A nanobody on the loop-rich face of a SnoaL-like domain: a residue-by-residue review

The surface that the binder covers is built mostly of loops, with pieces of helix and strand at its edges. It offers greasy and small residues beside several charged ones, so a binder here has to satisfy both. The target is a SnoaL-like domain-containing protein from Actinomycetes, and the binder is a nanobody of 126 residues. Everything said here about structure or binding comes from computation; none of it has been measured at the bench. Each mutant is built on the parent, meaning the design with the best predicted binding so far. Binder residues are numbered straight along the chain.

Target sequence: MVLREYMARMDGQDPDKALELLEPDFGFLIALPSGQRSGASRADFADYIAGRAAVDRTHEITRYAVDGDVETAYGFVVEKGAAVGAFLSAVRVSPAGLMARYQSFFTTDFDLVDRP

Starting binder sequence: QVQLVESGGGSVQAGGSLRLSCAASGNTSSILALGWFRQAPGKEREGVAALLAFDGFIYYADSVKGRFTVSLDNAKNTVYLQMNSLKPEDTALYYCAARTAKDNFDPLDPSEYNYWGQGTQVTVSA

A model of the two together, with the target as the first chain:
Amino acid sequence: MVLREYMARMDGQDPDKALELLEPDFGFLIALPSGQRSGASRADFADYIAGRAAVDRTHEITRYAVDGDVETAYGFVVEKGAAVGAFLSAVRVSPAGLMARYQSFFTTDFDLVDRP
Amino acid sequence: QVQLVESGGGSVQAGGSLRLSCAASGNTSSILALGWFRQAPGKEREGVAALLAFDGFIYYADSVKGRFTVSLDNAKNTVYLQMNSLKPEDTALYYCAARTAKDNFDPLDPSEYNYWGQGTQVTVSA
Repeated sequence: MVLREYMARMDGQDPDKALELLEPDFGFLIALPSGQRSGASRADFADYIAGRAAVDRTHEITRYAVDGDVETAYGFVVEKGAAVGAFLSAVRVSPAGLMARYQSFFTTDFDLVDRP
Repeated sequence: QVQLVESGGGSVQAGGSLRLSCAASGNTSSILALGWFRQAPGKEREGVAALLAFDGFIYYADSVKGRFTVSLDNAKNTVYLQMNSLKPEDTALYYCAARTAKDNFDPLDPSEYNYWGQGTQVTVSA
């Protein structure tokens, strides 16, 4: 389940390890209350990682589903031991088992399920 | 309501360094971006750097890339601007600003920000 591994690497000490899970032409959109981030390559995603300040946040997945070559996850972002918002993420997986397309949405003012 | 207080301005010689601080208070959980802006006499206010909430992404103006660095102290609700290799053209009144409105925006556009500090003067002599 590549989406779970991706989140674990992004939450880890070296988020650059998440790049190993991406196709070279990886396309992505990350929608945050502070605006969208998007790109059309693994190199674009490497630039995204490099431009971030260090943040102490983790993804706590509460729902996970796989439907063919698409994986989806819902859960909460935890900071300082408290959920600060909810995420809904989906990935299309390539025949090589790599992430080909990725969408993620984050909000602070709506919860689909009760917080853990 | 968000309140922003800048500090750390002063006078230095060219090639010197300063660190500006922006302390945020009030409804800080509503902040979606914190930006540093500057205004030289007779010029329009311009974007210097911006830190986006949630993912911590940082934008820099081309004129300061590699010389200025933004950092965050979450425990103090304080954003810093470390300014190295200062030049006379960096002389300006520096402002901290916050954006609370959702939507896509240009992080370095001052018109996108709805809360402002009073400013701190930076003077760089030749």

In the starting design, CDR2 does most of the work. Binder F54 packs against target P33, F106 and T108, while binder D55 forms a salt bridge with target R37 and hydrogen-bonds to target Y48. Binder F57 lies on target Y48 and G51. From CDR1, binder L32 packs on target P33 and S34; from CDR3, binder K102 pairs with target D109 and binder F105 rests on target S34.

The first mutant carries L32->P + F105->L. With this pair, the predicted affinity of the binder for the target falls sharply. Both parent side chains pack on target S34, and L32 also reaches P33. The model cannot place the mutant reliably, so its contacts say nothing about the cause. Proline's rigidity in CDR1 may be part of it, but the two replacements are not separated. The parent stays.

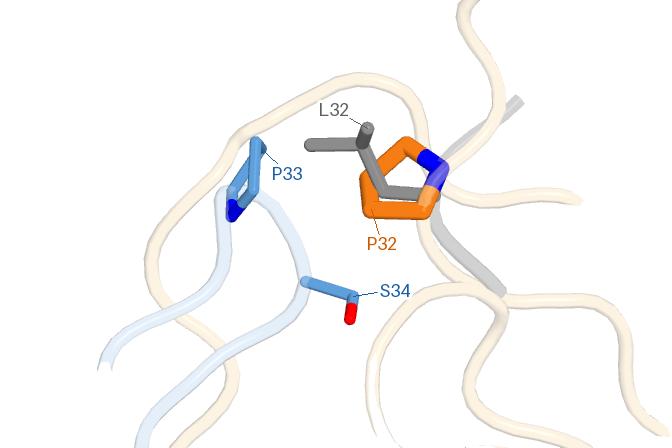
Replacement L32->P laid onto the parent's pose, with the old side chain gray, the new one orange and target residues P33 and S34 blue. Throughout, dashed lines are the polar contacts of just the one model drawn; some don't hold up in repeat predictions, and the text doesn't count them.

The next mutant has a single replacement, F57->Y in CDR2. Per the model, binding after F57->Y moves upward relative to the parent. The phenylalanine packs on target Y48 and G51; the tyrosine keeps both and adds R52. A ring with a polar hydroxyl probably suits this mixed patch a little better than a purely greasy one. Y57 is carried forward.

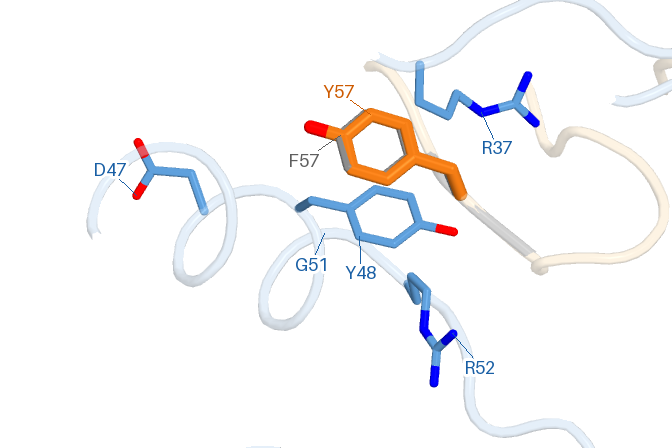
Replacement F57->Y, with target residues R37, D47, Y48, G51 and R52.

L51->F + K102->R comes next. Regarding the target, this mutant is predicted to be a much worse binder than the parent. Binder L51 only grazes target A53, whereas K102 packs on P33 and pairs with D109. Arginine keeps the positive charge, so charge alone does not explain the loss; the bulkier ring at 51 may fit poorly. No dependable pose exists to test that, and the parent is kept.

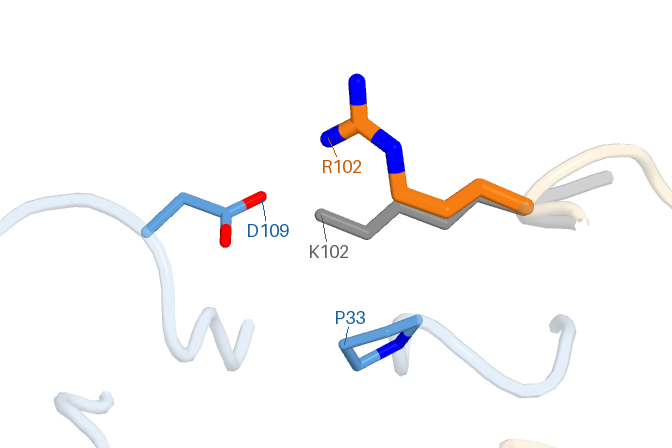
Replacement K102->R laid onto the parent's pose, with target residues P33 and D109.

The following mutant combines L51->R + F105->Y. It weakens predicted binding by a wide margin. Position 51 again has only a glancing contact with target A53, and F105 a similarly light one with S34. A large charged side chain at 51 is perhaps unwelcome, though the pose is too uncertain to show it and the tyrosine came along too. The parent stands.

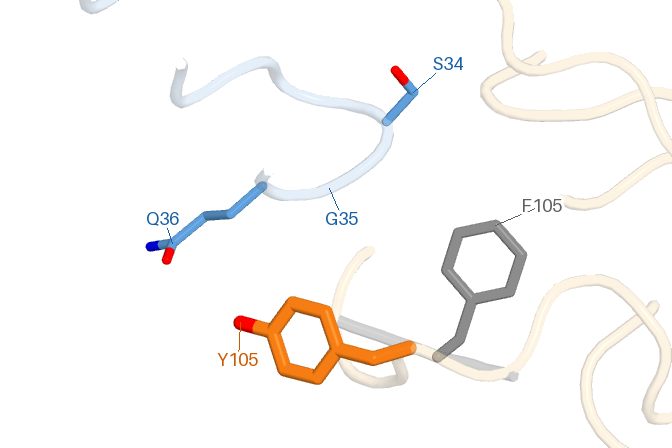
Replacement F105->Y laid onto the parent's pose, with target residues S34, G35 and Q36.

Four replacements then arrive together: L52->E + G56->Y + I58->G + E112->Q. With them, the predicted affinity of the binder for the target rises. Binder Y56 packs on target V55 and E79 and hydrogen-bonds to E79, while keeping the backbone pairing with A53 that G56 had. G58 gives up isoleucine's packing on A53 but holds its backbone bond to G51. E52 touches S34 and R37 only lightly, and residue 112 has no steady contact before or after. Elsewhere, Y57 now packs on R37 and Y59 hydrogen-bonds to it, while K102 loses its salt bridge with D109. The new tyrosine contacts are a likely contributor, but the gain belongs to the group. All four are carried forward.

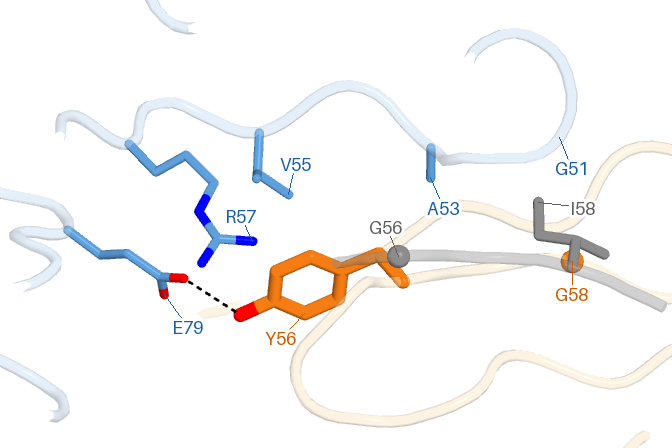
Replacements G56->Y and I58->G, with target residues G51, A53, V55, R57 and E79.

The next mutant is L51->M + D55->E + Y59->G + K102->M. Per the model, binding moves far downward relative to the parent. Three polar links are at stake: D55 with target R37 and Y48, Y59 with R37, and K102 with the backbone of P33. Glycine and methionine cannot replace the side-chain bonds of Y59 and K102, which may account for some of the loss. The mutant's pose is unreliable, and the parent remains.

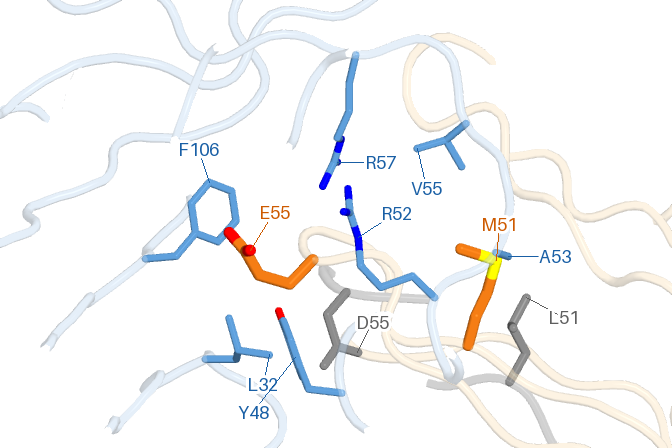
Replacements D55->E and L51->M, with target residues L32, Y48, R52, A53, V55, R57 and F106.

Y56->F tests a single hydroxyl. Regarding the target, this mutant is predicted to be a worse binder than the parent. F56 keeps the backbone pairing with target A53 and the packing on V55, and it gains contact with R57, but its contacts with E79 vanish, hydrogen bond included. Phenylalanine has no polar group to offer that glutamate, which is the probable reason. Y56 stays.

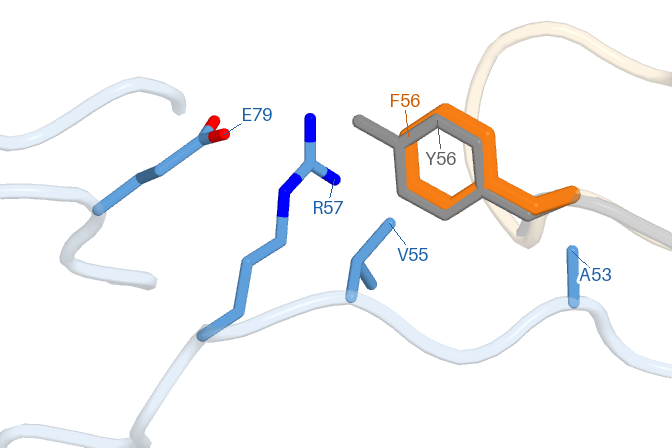
Replacement Y56->F, with target residues A53, V55, R57 and E79.

E52->P + D55->S + Y57->R + G58->P rewrites much of CDR2. It weakens predicted binding severely. Serine lacks the charge that D55 uses against target R37, and arginine at 57 would bring positive charge towards that same residue. Either could hurt, as could the two prolines, and with no trustworthy pose the blame cannot be divided. The parent is kept.

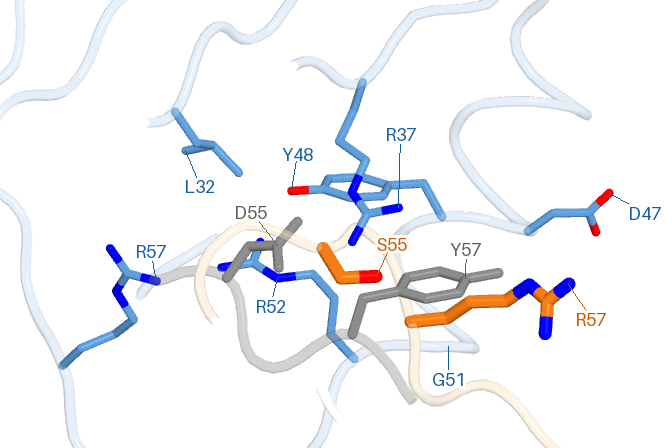
Replacements Y57->R and D55->S laid onto the parent's pose, with target residues L32, R37, D47, Y48, G51, R52 and R57.

Y57->F returns position 57 to its original residue. With it, the predicted affinity of the binder for the target stays about where it was. Both rings pack on target R37, Y48 and G51, so the aromatic face seems to matter more here than the hydroxyl. Y57 is retained.

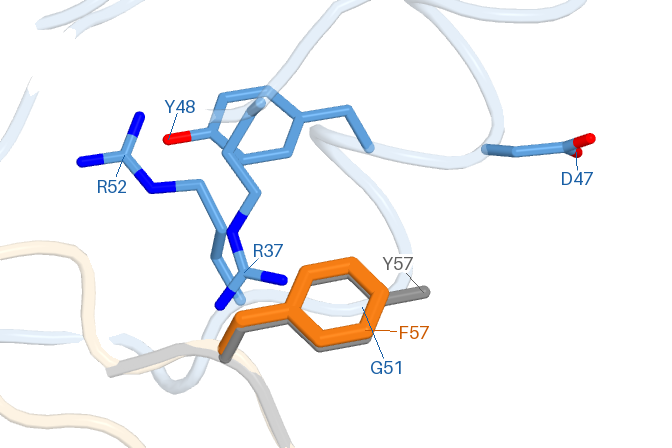
Replacement Y57->F, with target residues R37, D47, Y48, G51 and R52.

D55->R is another single replacement. Per the model, binding after it moves far downward relative to the parent. Binder D55 packs on target L32 and Y48, bonds to Y48 and pairs with R37. Arginine reverses the charge and would probably repel R37, although the model offers no firm pose to confirm this. D55 stays.

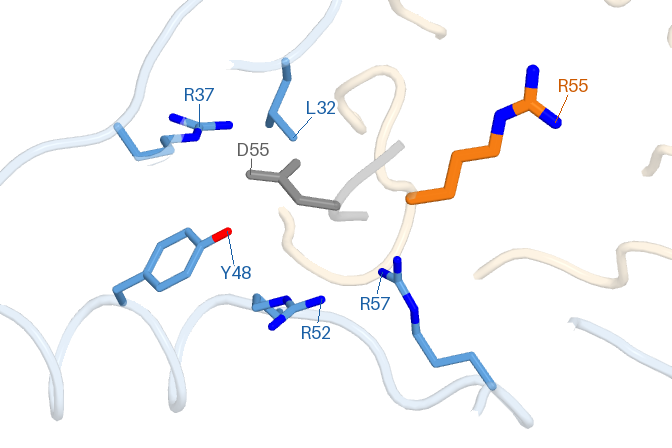
Replacement D55->R laid onto the parent's pose, with target residues L32, R37, Y48, R52 and R57.

Next is Y56->Q + K102->L. Regarding the target, this mutant is predicted to be a far worse binder than the parent. Glutamine is polar but has no ring to pack on target V55, and leucine cannot make K102's hydrogen bond to the backbone of P33. Both are plausible causes, neither is isolated, and the pose is not dependable. The parent remains.

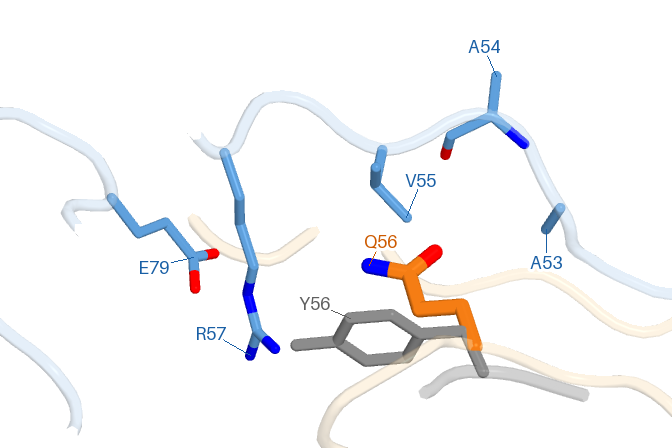
Replacement Y56->Q, with target residues A53, A54, V55, R57 and E79.

L32->Y + F105->S changes CDR1 and CDR3. The pair improves predicted binding. In the parent, L32 packs on target S34 alone; Y32 covers both P33 and S34. Residue 105 has no steady contact as either phenylalanine or serine. The broader tyrosine is the likelier source of the gain, though the two were not tried apart. Both are carried forward.

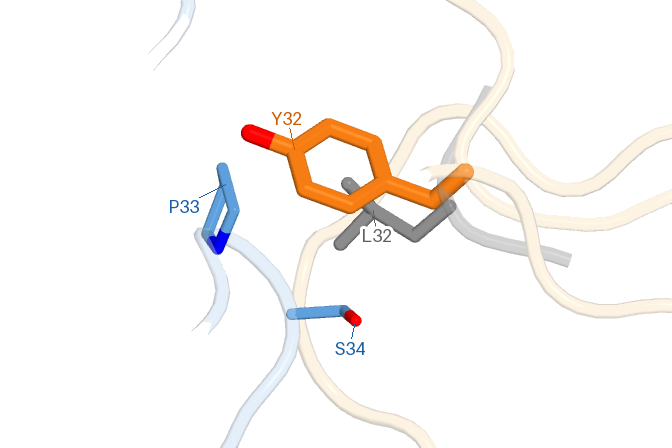
Replacement L32->Y, with target residues P33 and S34.

The mutant L51->Q + F54->M + Y56->T + Y57->D follows. With these four, the predicted affinity of the binder for the target falls steeply. Three aromatic rings disappear at once: F54 from target P33, S34, F106 and T108, Y56 from V55, R57 and E79, and Y57 from R37, Y48 and G51. Losing that much aromatic surface is a reasonable explanation, but no reliable pose shows which loss matters most. The parent stays.

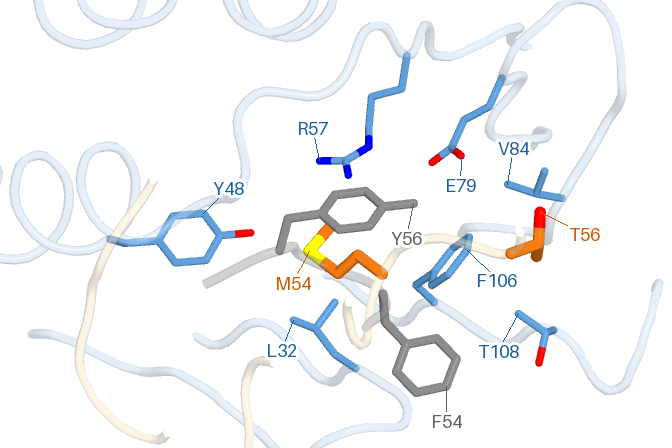
Replacements F54->M and Y56->T, with target residues L32, Y48, R57, E79, V84, F106 and T108.

E52->Y is tried alone. Per the model, binding moves far downward relative to the parent. E52 makes only light contact with target S34 and R37, so the size of the drop is surprising. Losing a negative charge near R37 may contribute, but the mutant has no well-defined pose. E52 stays.

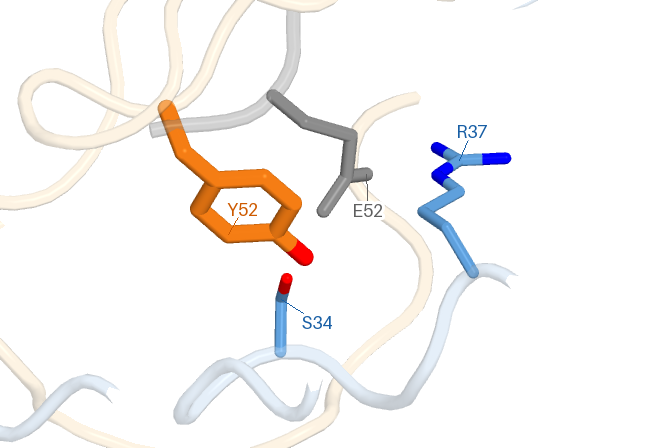
Replacement E52->Y, with target residues S34 and R37.

E52->L restores the starting residue at that position. Regarding the target, this mutant is predicted to be a far worse binder than the parent. L52 has the same light contacts with S34 and R37, yet around it Y57 stops packing on R37 and Y59 loses its hydrogen bond there. An uncharged side chain perhaps leaves R37 less well held. E52 is kept.

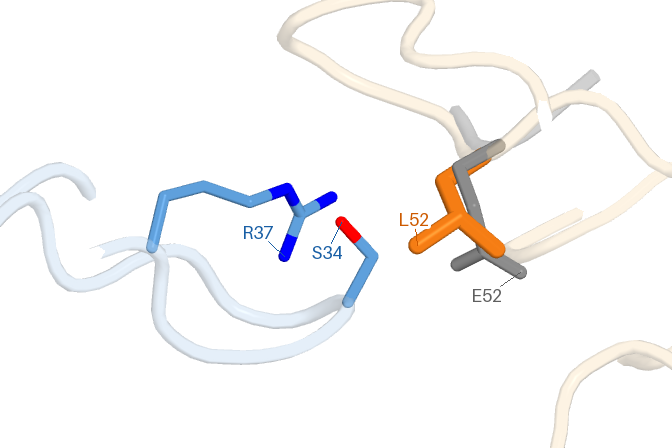
Replacement E52->L, with target residues S34 and R37.

The next mutant is Y32->L + Y56->G + G58->P + D103->G. It weakens predicted binding greatly. Glycine at 56 removes the whole side chain that meets target V55, R57 and E79, which probably costs something. Proline at 58 cannot donate a backbone hydrogen bond, and D103 had no steady contact to lose. The pose is uncertain and the effects are mixed, so the parent stands.

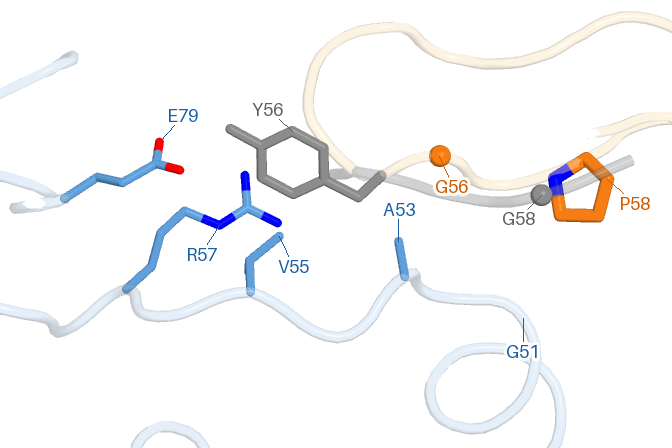
Replacements Y56->G and G58->P, with target residues G51, A53, V55, R57 and E79.

D55->E + Y57->W makes two conservative-looking swaps. With them, the predicted affinity of the binder for the target falls heavily. Glutamate keeps the charge and tryptophan the aromatic character, so size is the natural suspect: both new side chains are larger. The model gives no clear pose to check this, and the parent remains.

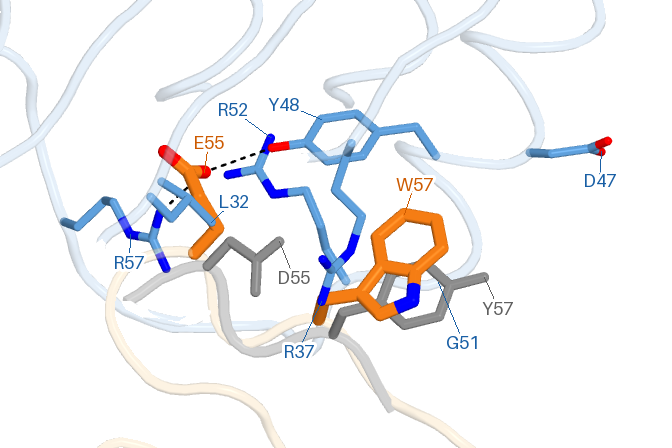
Replacements D55->E and Y57->W, with target residues L32, R37, D47, Y48, G51, R52 and R57.

The last mutant is Y32->L + F54->M + D55->N + G58->R. Per the model, binding moves far downward relative to the parent. Here the contacts can be read. N55 still packs on target L32 and Y48 but loses the salt bridge with R37 and the hydrogen bond to Y48. M54 drops S34, while R58 gains hydrogen bonds to the backbone of A50, G51 and R52. Those additions do not rescue the mutant, and the lost charge at 55 is a likely part of the cost. The parent is final.

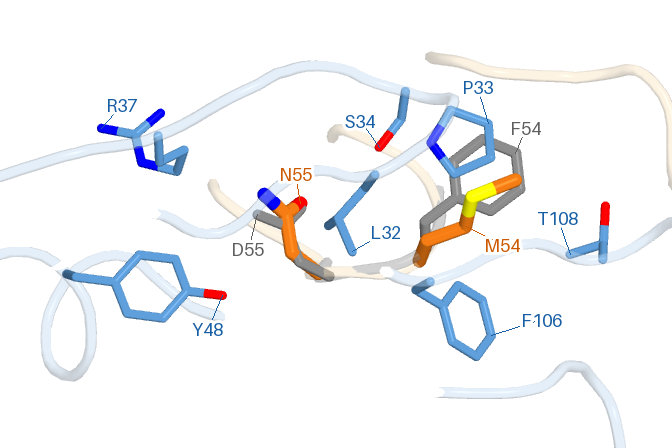
Replacements F54->M and D55->N, with target residues L32, P33, S34, R37, Y48, F106 and T108.

The best design overall is therefore the one carrying L32->Y, L52->E, G56->Y, F57->Y, I58->G, F105->S and E112->Q, and it is predicted to bind far better than the start.

Final binder sequence: QVQLVESGGGSVQAGGSLRLSCAASGNTSSIYALGWFRQAPGKEREGVAALEAFDYYGYYADSVKGRFTVSLDNAKNTVYLQMNSLKPEDTALYYCAARTAKDNSDPLDPSQYNYWGQGTQVTVSA

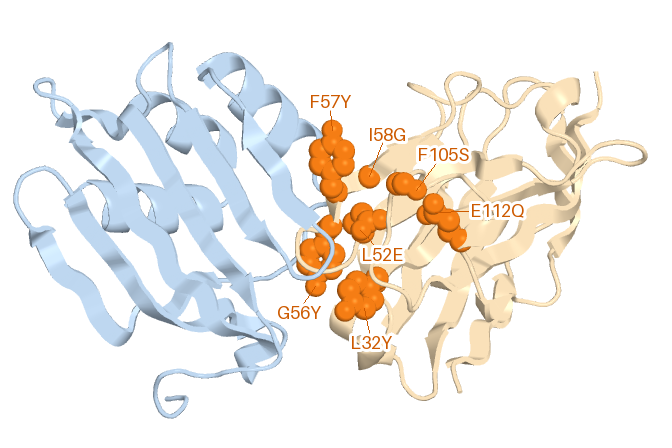
The whole final complex, with the target pale blue, the binder pale orange and the side chains that differ from the start shown as orange spheres.

What the predictions favor on this target is a CDR2 that is aromatic and acidic in the right places. Position 55 wants aspartate, facing target R37 and Y48: arginine alone fails badly, and glutamate, serine and asparagine all appear in failed groups. Position 56 wants tyrosine, which can both pack on V55 and bond to E79; phenylalanine alone is worse. Position 57 wants a ring of moderate size, with tyrosine and phenylalanine nearly interchangeable in the later design. Position 52 favors glutamate over leucine or tyrosine, more strongly than its light contacts explain. F54 fills the greasy pocket around P33 and F106, and methionine there appears only in failed groups. Glycine at 58 is the safe choice, since proline and arginine fail in company. At 32, tyrosine looks better than leucine, though never tested alone. Changes at L51 and K102 always sit in failing groups, so leaving both alone is prudent rather than proven. Above all, avoid putting positive charge against R37 or stripping the aromatic side chains from CDR2.